Design review of a minibinder against a Haloplanus DUF3883 domain-containing protein

The surface covered by the binder combines a helix, several strands and their neighboring loops, and it mixes charged and polar side chains with hydrophobic ones. It belongs to a DUF3883 domain-containing protein from Haloplanus, and the sequence shown may be a single domain of that protein. All structures and outcomes here are computed, and none has been checked by experiment.

Target sequence: MTQRHRLSRTERRRLQEDTGDLAETIATDVYAGYNPFVDAEWYDAKRDSGAVLEVKSALSTLANGADGRFRLWREQHEQLLEHDRDGSARYAFVLFDIDGREPVAHLVQKPPAKVGRIIGARGGWGPSGHDSQGEQHKLPIEAIFEDYDS

Starting binder: MTAEEFVDRMEDHMSQKQQQRFEMIALNFVRGLESGTLTPEIQARFDEVMREAEEPMRQALRELDQ

Computed backbone of the complex, before any changes:
Amino acid sequence: MTQRHRLSRTERRRLQEDTGDLAETIATDVYAGYNPFVDAEWYDAKRDSGAVLEVKSALSTLANGADGRFRLWREQHEQLLEHDRDGSARYAFVLFDIDGREPVAHLVQKPPAKVGRIIGARGGWGPSGHDSQGEQHKLPIEAIFEDYDS
Amino acid sequence: MTAEEFVDRMEDHMSQKQQQRFEMIALNFVRGLESGTLTPEIQARFDEVMREAEEPMRQALRELDQ
Repeated sequence: MTQRHRLSRTERRRLQEDTGDLAETIATDVYAGYNPFVDAEWYDAKRDSGAVLEVKSALSTLANGADGRFRLWREQHEQLLEHDRDGSARYAFVLFDIDGREPVAHLVQKPPAKVGRIIGARGGWGPSGHDSQGEQHKLPIEAIFEDYDS
Repeated sequence: MTAEEFVDRMEDHMSQKQQQRFEMIALNFVRGLESGTLTPEIQARFDEVMREAEEPMRQALRELDQ
């Protein structure tokens, strides 16, 4: 289910400073029970139950006017898959729609297995230039937000 | 080089946390360059990114500025 969150004036300022930090804050406000104050490399928030949330964000547009994309990492994804063997991991995708008059965040949750199938259908994992993070995949907005009209 | 190609090249050499900050910084920087309206604040944020930059990212910037 897609959630919508209109950005406050304070949040619009935060968007300018750190998009990922704001996305984590909004996602943990919208999806109850996740504590964002964790020190982990493969997820951003955790419930008392041990369920984890990885927050991915994208802007609706890039610097040249092209659509934004979600960037995912294979090693992180595999850790989320393993943790989700009992249903205890989710991605939260946060799209900041900055093309309109008022910025809006759109949010969905997806289980890692479904995200993996989407990636697989779109060519799978590929190389990156960043040694410490391994393979990546750049998902277009429509792969995650199916009814979003870009 | 297009702004999209610049952003991709920069992000390919960044950690996930660096990328999460970079896209808005890049948007503001490129728009400011194109419009001639770079503010000291936008420039300072971009300089912060470049302070950590490795040679491939510095080369991408040189190509963008051409």

The starting binder has 66 residues and no reliably modelled position on the target. Each step applies one or two swaps to the running best, initially this design, and is compared with it.

Step 1. The binder's glutamate 4, in helix 1, goes to valine, and leucine 27, in helix 2, to aspartate. Neither original residue has contacts that can be assigned. The pair is predicted to impair binding and is dropped. The binder's placement remains uncertain, so no contact explains the result.

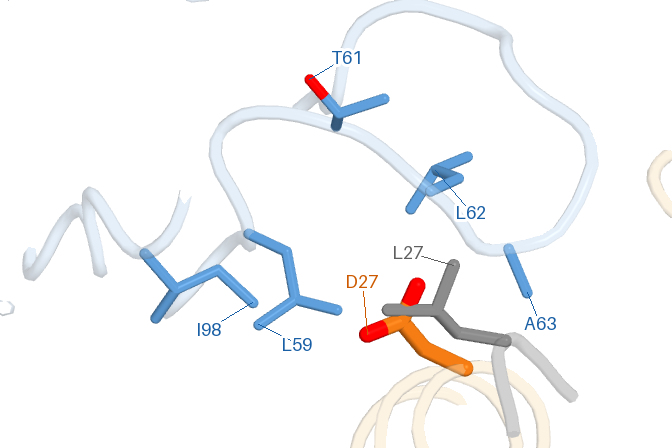
Leucine 27 to aspartate near target Leu59, Leu62 and Ile98, with the old side chain gray, the new one orange and target residues blue. The close-ups each come from a single predicted structure, whose polar contacts are dashed; some don't hold up in repeat predictions, and the text doesn't count them.

Step 2. In binder helix 2, glutamine 16 changes to alanine and arginine 21 to glutamine, neither having a known partner. Together they are computed to be unfavorable, and the starting design stays. With the placement still unresolved, the loss cannot be traced to either swap.

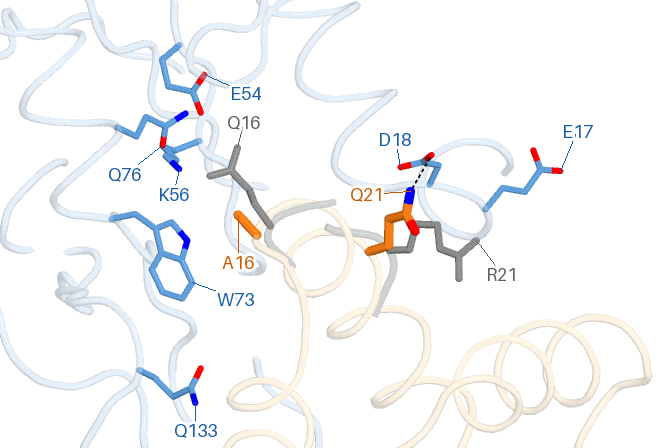
Glutamine 16 to alanine and arginine 21 to glutamine, with target Asp18, Lys56 and Trp73.

Step 3. The binder's serine 15, in a loop, goes to aspartate, and glutamate 23, in helix 2, to alanine. Their original contacts are unknown. Predicted binding is essentially unchanged, and neither swap is kept. The model still offers no dependable interface.

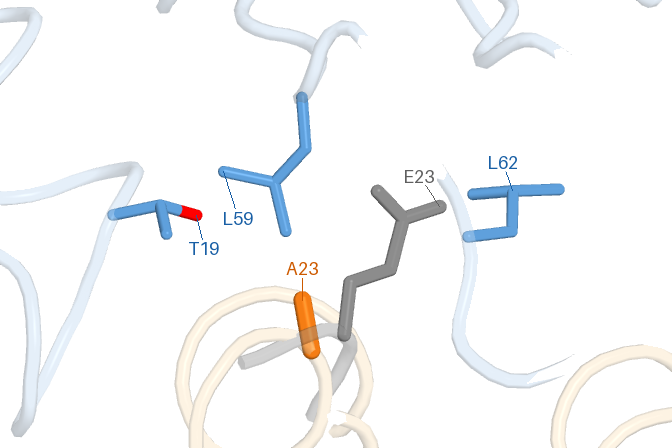
Glutamate 23 to alanine, with target Thr19, Leu59 and Leu62.

Step 4. Arginine 45, in binder helix 3 and without an assignable partner, becomes tyrosine. This variant is predicted to bind more weakly and is set aside. It trades a positive charge for an aromatic ring, but there is no settled structure in which to interpret that.

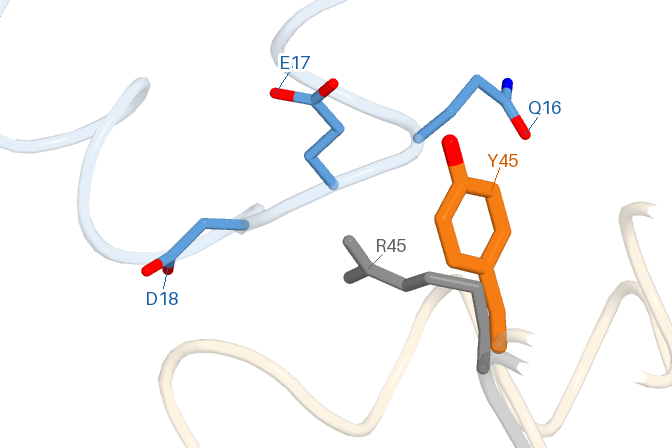
Arginine 45 to tyrosine, with target Gln16, Glu17 and Asp18.

Step 5. Alanine 3, at the start of binder helix 1 and also without known contacts, changes to aspartate. The swap is predicted to stabilize the complex greatly, and this design becomes the running best. The binder now has a defined position, yet Asp3 only grazes target Asn64, too little to explain the gain. A negative charge suits the amino end of a helix, so it may help indirectly by steadying helix 1.

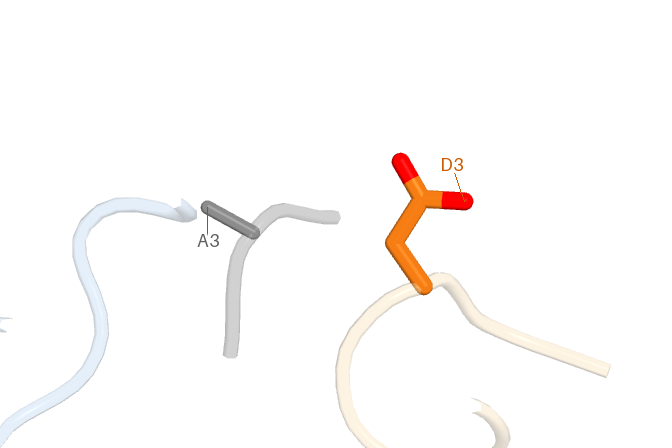
Alanine 3 to aspartate on superimposed binders, with no target residue near enough to draw.

Step 6. The binder's valine 7, in helix 1 and lightly touching target Asn64, goes to leucine. The swap is computed to be strongly unfavorable and is dropped. Leu7 brushes target Leu62 and Asn64. Binder Gln20 gives up its hydrogen bond to target Ser57 in favor of contacts with Thr19 and Gly20, and binder Gln16 leaves target Arg71. The longer side chain may nudge the binder out of position.

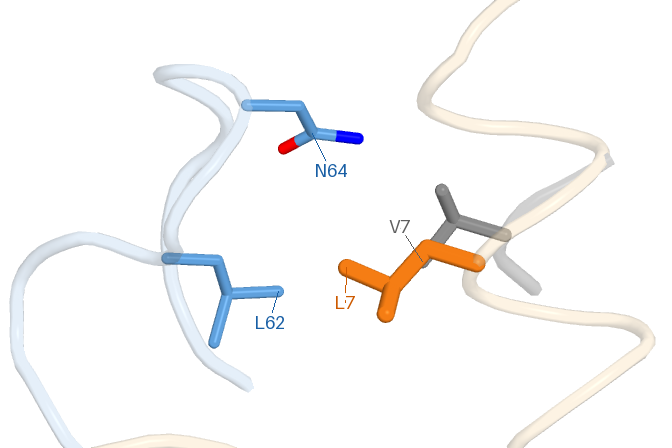
Valine 7 to leucine, with target Leu62 and Asn64.

Step 7. Histidine 13, at the end of binder helix 1 and in marginal contact with target Gly129 and His130, becomes glycine. The change is predicted to impair binding severely and is not kept. The model can no longer place the binder reliably. Since histidine touches so little, the likelier cause is that glycine loosens the local backbone.

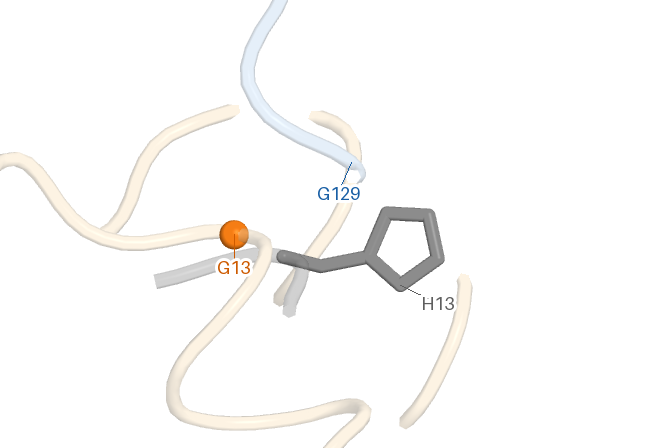
Histidine 13 to glycine, with target Gly129.

Step 8. The binder's leucine 27, which rests against target Ile98, changes to phenylalanine. The swap is predicted to destabilize the complex substantially and is discarded. The ring reaches target Thr61 and Ala63 as well as Ile98, and binder Glu11 and Asp12 gain salt bridges to Arg71. However, the backbones of binder Asp12 and Met14 lose their hydrogen bonds to Arg71, as does that of Asp8 to target Lys138. Extra bulk here probably shifts the whole binder.

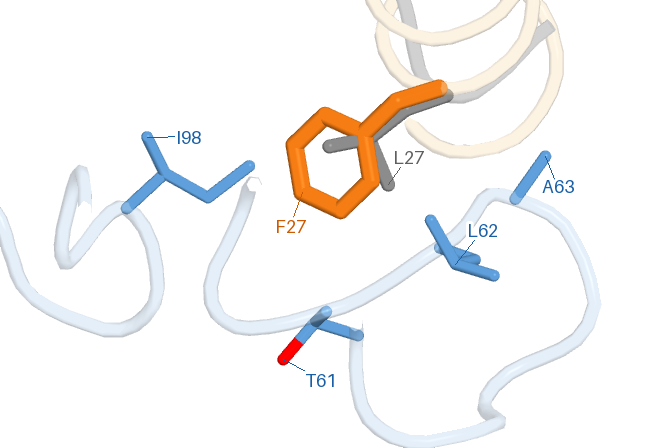
Leucine 27 to phenylalanine, with target Thr61, Leu62, Ala63 and Ile98.

Step 9. Two binder swaps come together, histidine 13 to glycine and glutamine 16 to glutamate. His13 skims target Gly129 and His130, while Gln16 lies against target Arg71. Weaker binding is predicted, so the running best stands. Gly13 just reaches His130 and Glu16 forms a salt bridge with target Lys56, but binder Glu4 leaves target Ala66 and binder Asp8 loses its backbone bond to Lys138. The setback is smaller than with glycine alone, suggesting that glutamate partly compensates.

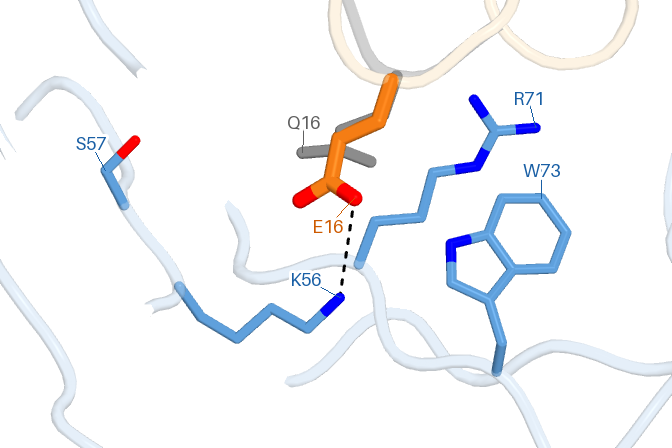
Glutamine 16 to glutamate, with target Lys56, Ser57, Arg71 and Trp73.

Step 10. The swap of binder arginine 45 to tyrosine is now made in the design carrying Asp3, where the arginine lightly touches target Gln16. It is computed to be highly unfavorable and is dropped. Tyr45 grazes target Glu17. Binder Glu11 gains salt bridges to target Arg69 and Lys138, while binder Arg31 loses its bridge to Asp99 and Val30 leaves Ala63. A flexible, positive side chain may better suit this acidic target helix, which also fits step 4.

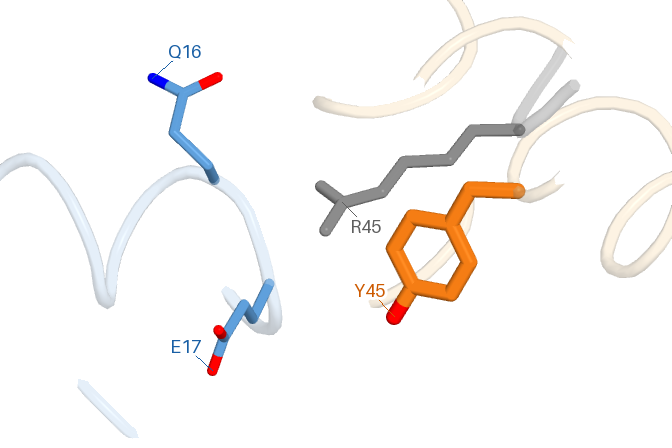
Arginine 45 to tyrosine, with target Gln16 and Glu17.

Step 11. Glutamine 19, in binder helix 2 and hydrogen bonded to target Arg71, goes to tyrosine. The variant is predicted to bind far more weakly and is not retained. Tyr19 makes only glancing contact with target Leu62 and Arg69. Binder Glu11 gains a salt bridge to Arg69, but the bonds from binder Asp12 to Arg71 and Gln20 to Ser57 disappear. The ring apparently cannot replace the amide that helps hold Arg71 in place.

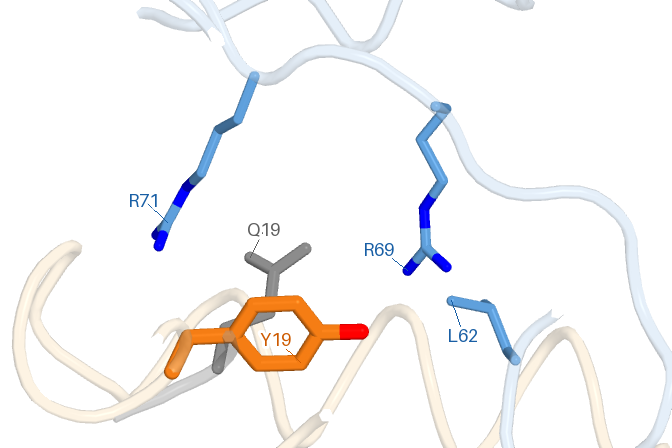
Glutamine 19 to tyrosine, with target Leu62, Arg69 and Arg71.

Step 12. In binder helix 2, glutamine 16 changes to glutamate and asparagine 28 to leucine. The glutamine lies against target Arg71, and the asparagine hydrogen bonds to the target's own Gln16. The pair is predicted to improve binding, and both swaps enter the running best. Glu16 forms a salt bridge with target Lys56 and a hydrogen bond with Trp73, while Leu28 packs against target Gln16. Binder Asp12 and Ser15 also engage target His130. Charge pairing and nonpolar packing could both contribute, and this step does not separate them.

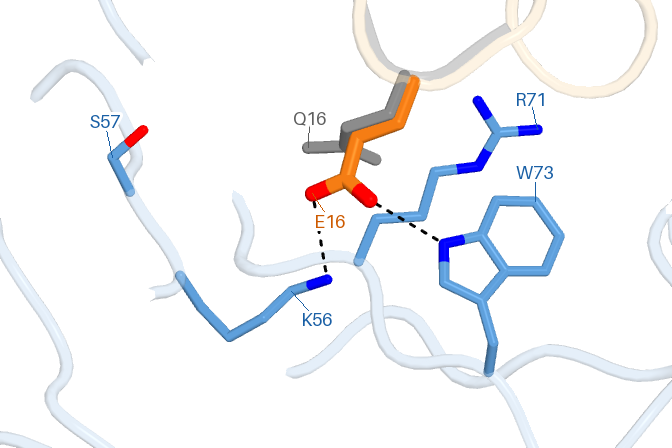
Glutamine 16 to glutamate, shown with target Lys56, Ser57, Arg71 and Trp73.

Step 13. The binder's glutamate 11, in helix 1, goes to aspartate, and leucine 27 to histidine. Glu11 bonds through its backbone to target Arg71, and Leu27 sits against target Ile98. A large destabilization of the complex is predicted, and both swaps are dropped. Asp11 keeps the backbone bond and adds a salt bridge to target Arg69. His27 packs against target Leu59 and Ile98 and hydrogen bonds to Asp99 and the Thr61 backbone. Yet binder Asp12 loses its backbone bond to Arg71. A ring at 27 may again displace the binder, although either swap could be responsible.

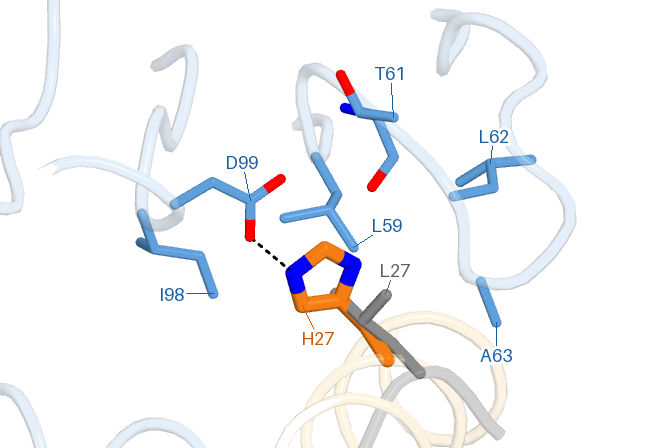
Leucine 27 to histidine, with target Leu59, Thr61, Ile98 and Asp99.

Step 14. Phenylalanine 6, in binder helix 1 with no persistent target contact, becomes tyrosine. The change is computed to be unfavorable, leaving the running best as it is. Tyr6 also stays clear of the target, but the bonds from binder Asp12 to Arg71 and Gln20 to Ser57 are lost. The effect looks indirect, perhaps because the hydroxyl disturbs packing within the binder.

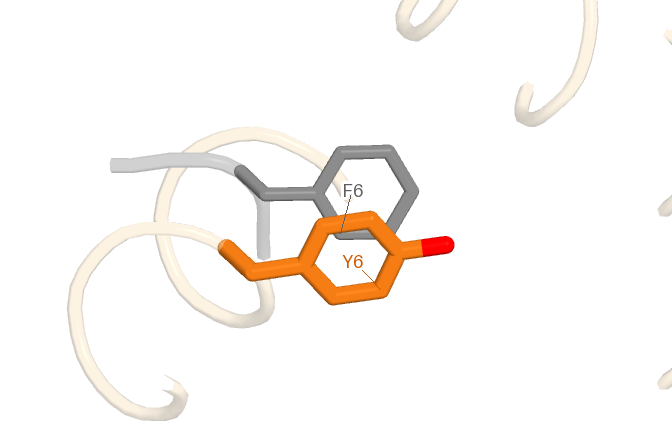
Phenylalanine 6 to tyrosine on superimposed binders, with no target residue near enough to draw.

Step 15. The binder's glutamine 20, in helix 2, changes to histidine, and leucine 28 to glutamate. Gln20 hydrogen bonds to the side chain and backbone of target Ser57, and Leu28 lies against target Gln16. The combination is predicted to impair binding and is not kept. His20 packs against target Thr19 in place of the Ser57 bonds. Glu28 hydrogen bonds to target Gln16, while binder Arg45 loses its bond to that residue's backbone. Giving up Ser57 and putting a charge at 28 are both plausible causes.

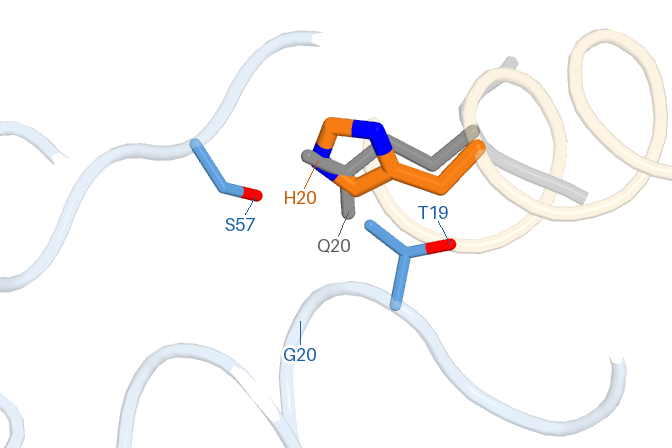
Glutamine 20 to histidine, with target Thr19, Gly20 and Ser57.

Step 16. The binder's aspartate 12, in helix 1, goes to valine, and isoleucine 25, in helix 2, to alanine. Asp12 bonds through its backbone to target Arg71, Gly129 and His130, hydrogen bonds to Gln136 and forms a salt bridge with Lys138. Ile25 merely brushes target Gln16. The variant is predicted to bind much more weakly and is discarded. Val12 only packs against target His130 and Gln133, and Ala25 has no lasting contact. Binder Glu11 exchanges its backbone bond to Arg71 for a salt bridge, and Glu16 comes close to the like charge of target Glu54. Losing the aspartate's polar network is the likelier cause, though neither swap is tried alone.

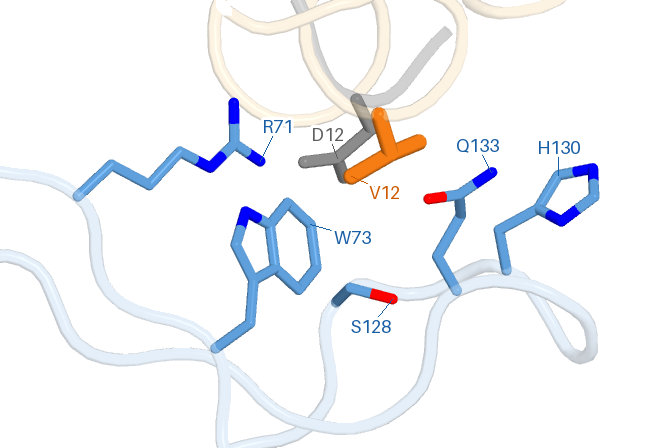
Aspartate 12 to valine on superimposed binders, with target Arg71, Trp73, His130 and Gln133.

The best design overall comes from step 12 and carries alanine 3 to aspartate, glutamine 16 to glutamate and asparagine 28 to leucine. It is predicted to bind far more tightly than the start, with a confidently modelled interface.

Final binder: MTDEEFVDRMEDHMSEKQQQRFEMIALLFVRGLESGTLTPEIQARFDEVMREAEEPMRQALRELDQ

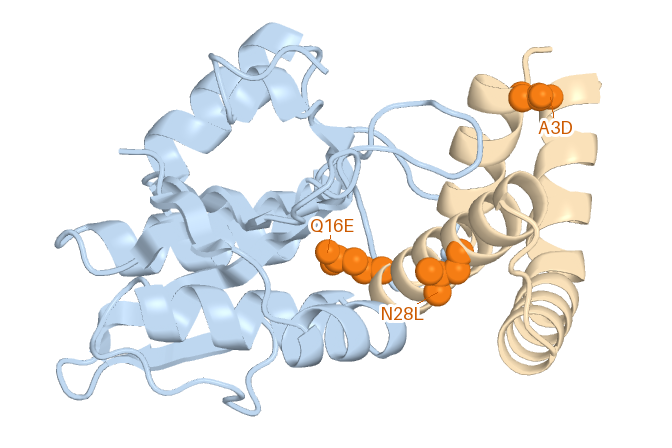
The final complex, with the target pale blue, the binder pale orange and the side chains that differ from the start as orange spheres.

The predictions favor a binder that meets this target's basic residues with acidic side chains and well-placed backbone. Binder Asp8 pairs with target Arg69 and Lys138, Asp12 with Lys138, and Glu16 with Lys56. Target Arg71 is held by the binder backbone at 11, 12 and 14 and by the amide of Gln19, while the amide of Gln20 engages target Ser57. Aspartate at binder position 3 is favored despite its minimal contact.

Farther along helix 2, the models favor nonpolar side chains without rings: Met24 against the target helix, Leu27 against Ile98, Leu28 against Gln16 and Val30 against Ala63. Binder Arg31 pairs with target Asp99, and Arg45 bonds to the backbone of target Gln16.

The predictions argue against aromatic rings at binder positions 19, 27 and 45, leucine at 7, glycine at 13, tyrosine at 6 and, less directly, valine at 12. New salt bridges from position 11 repeatedly accompany large predicted losses, so added contacts deserve caution when the existing bonds to target Arg71 or Ser57 give way.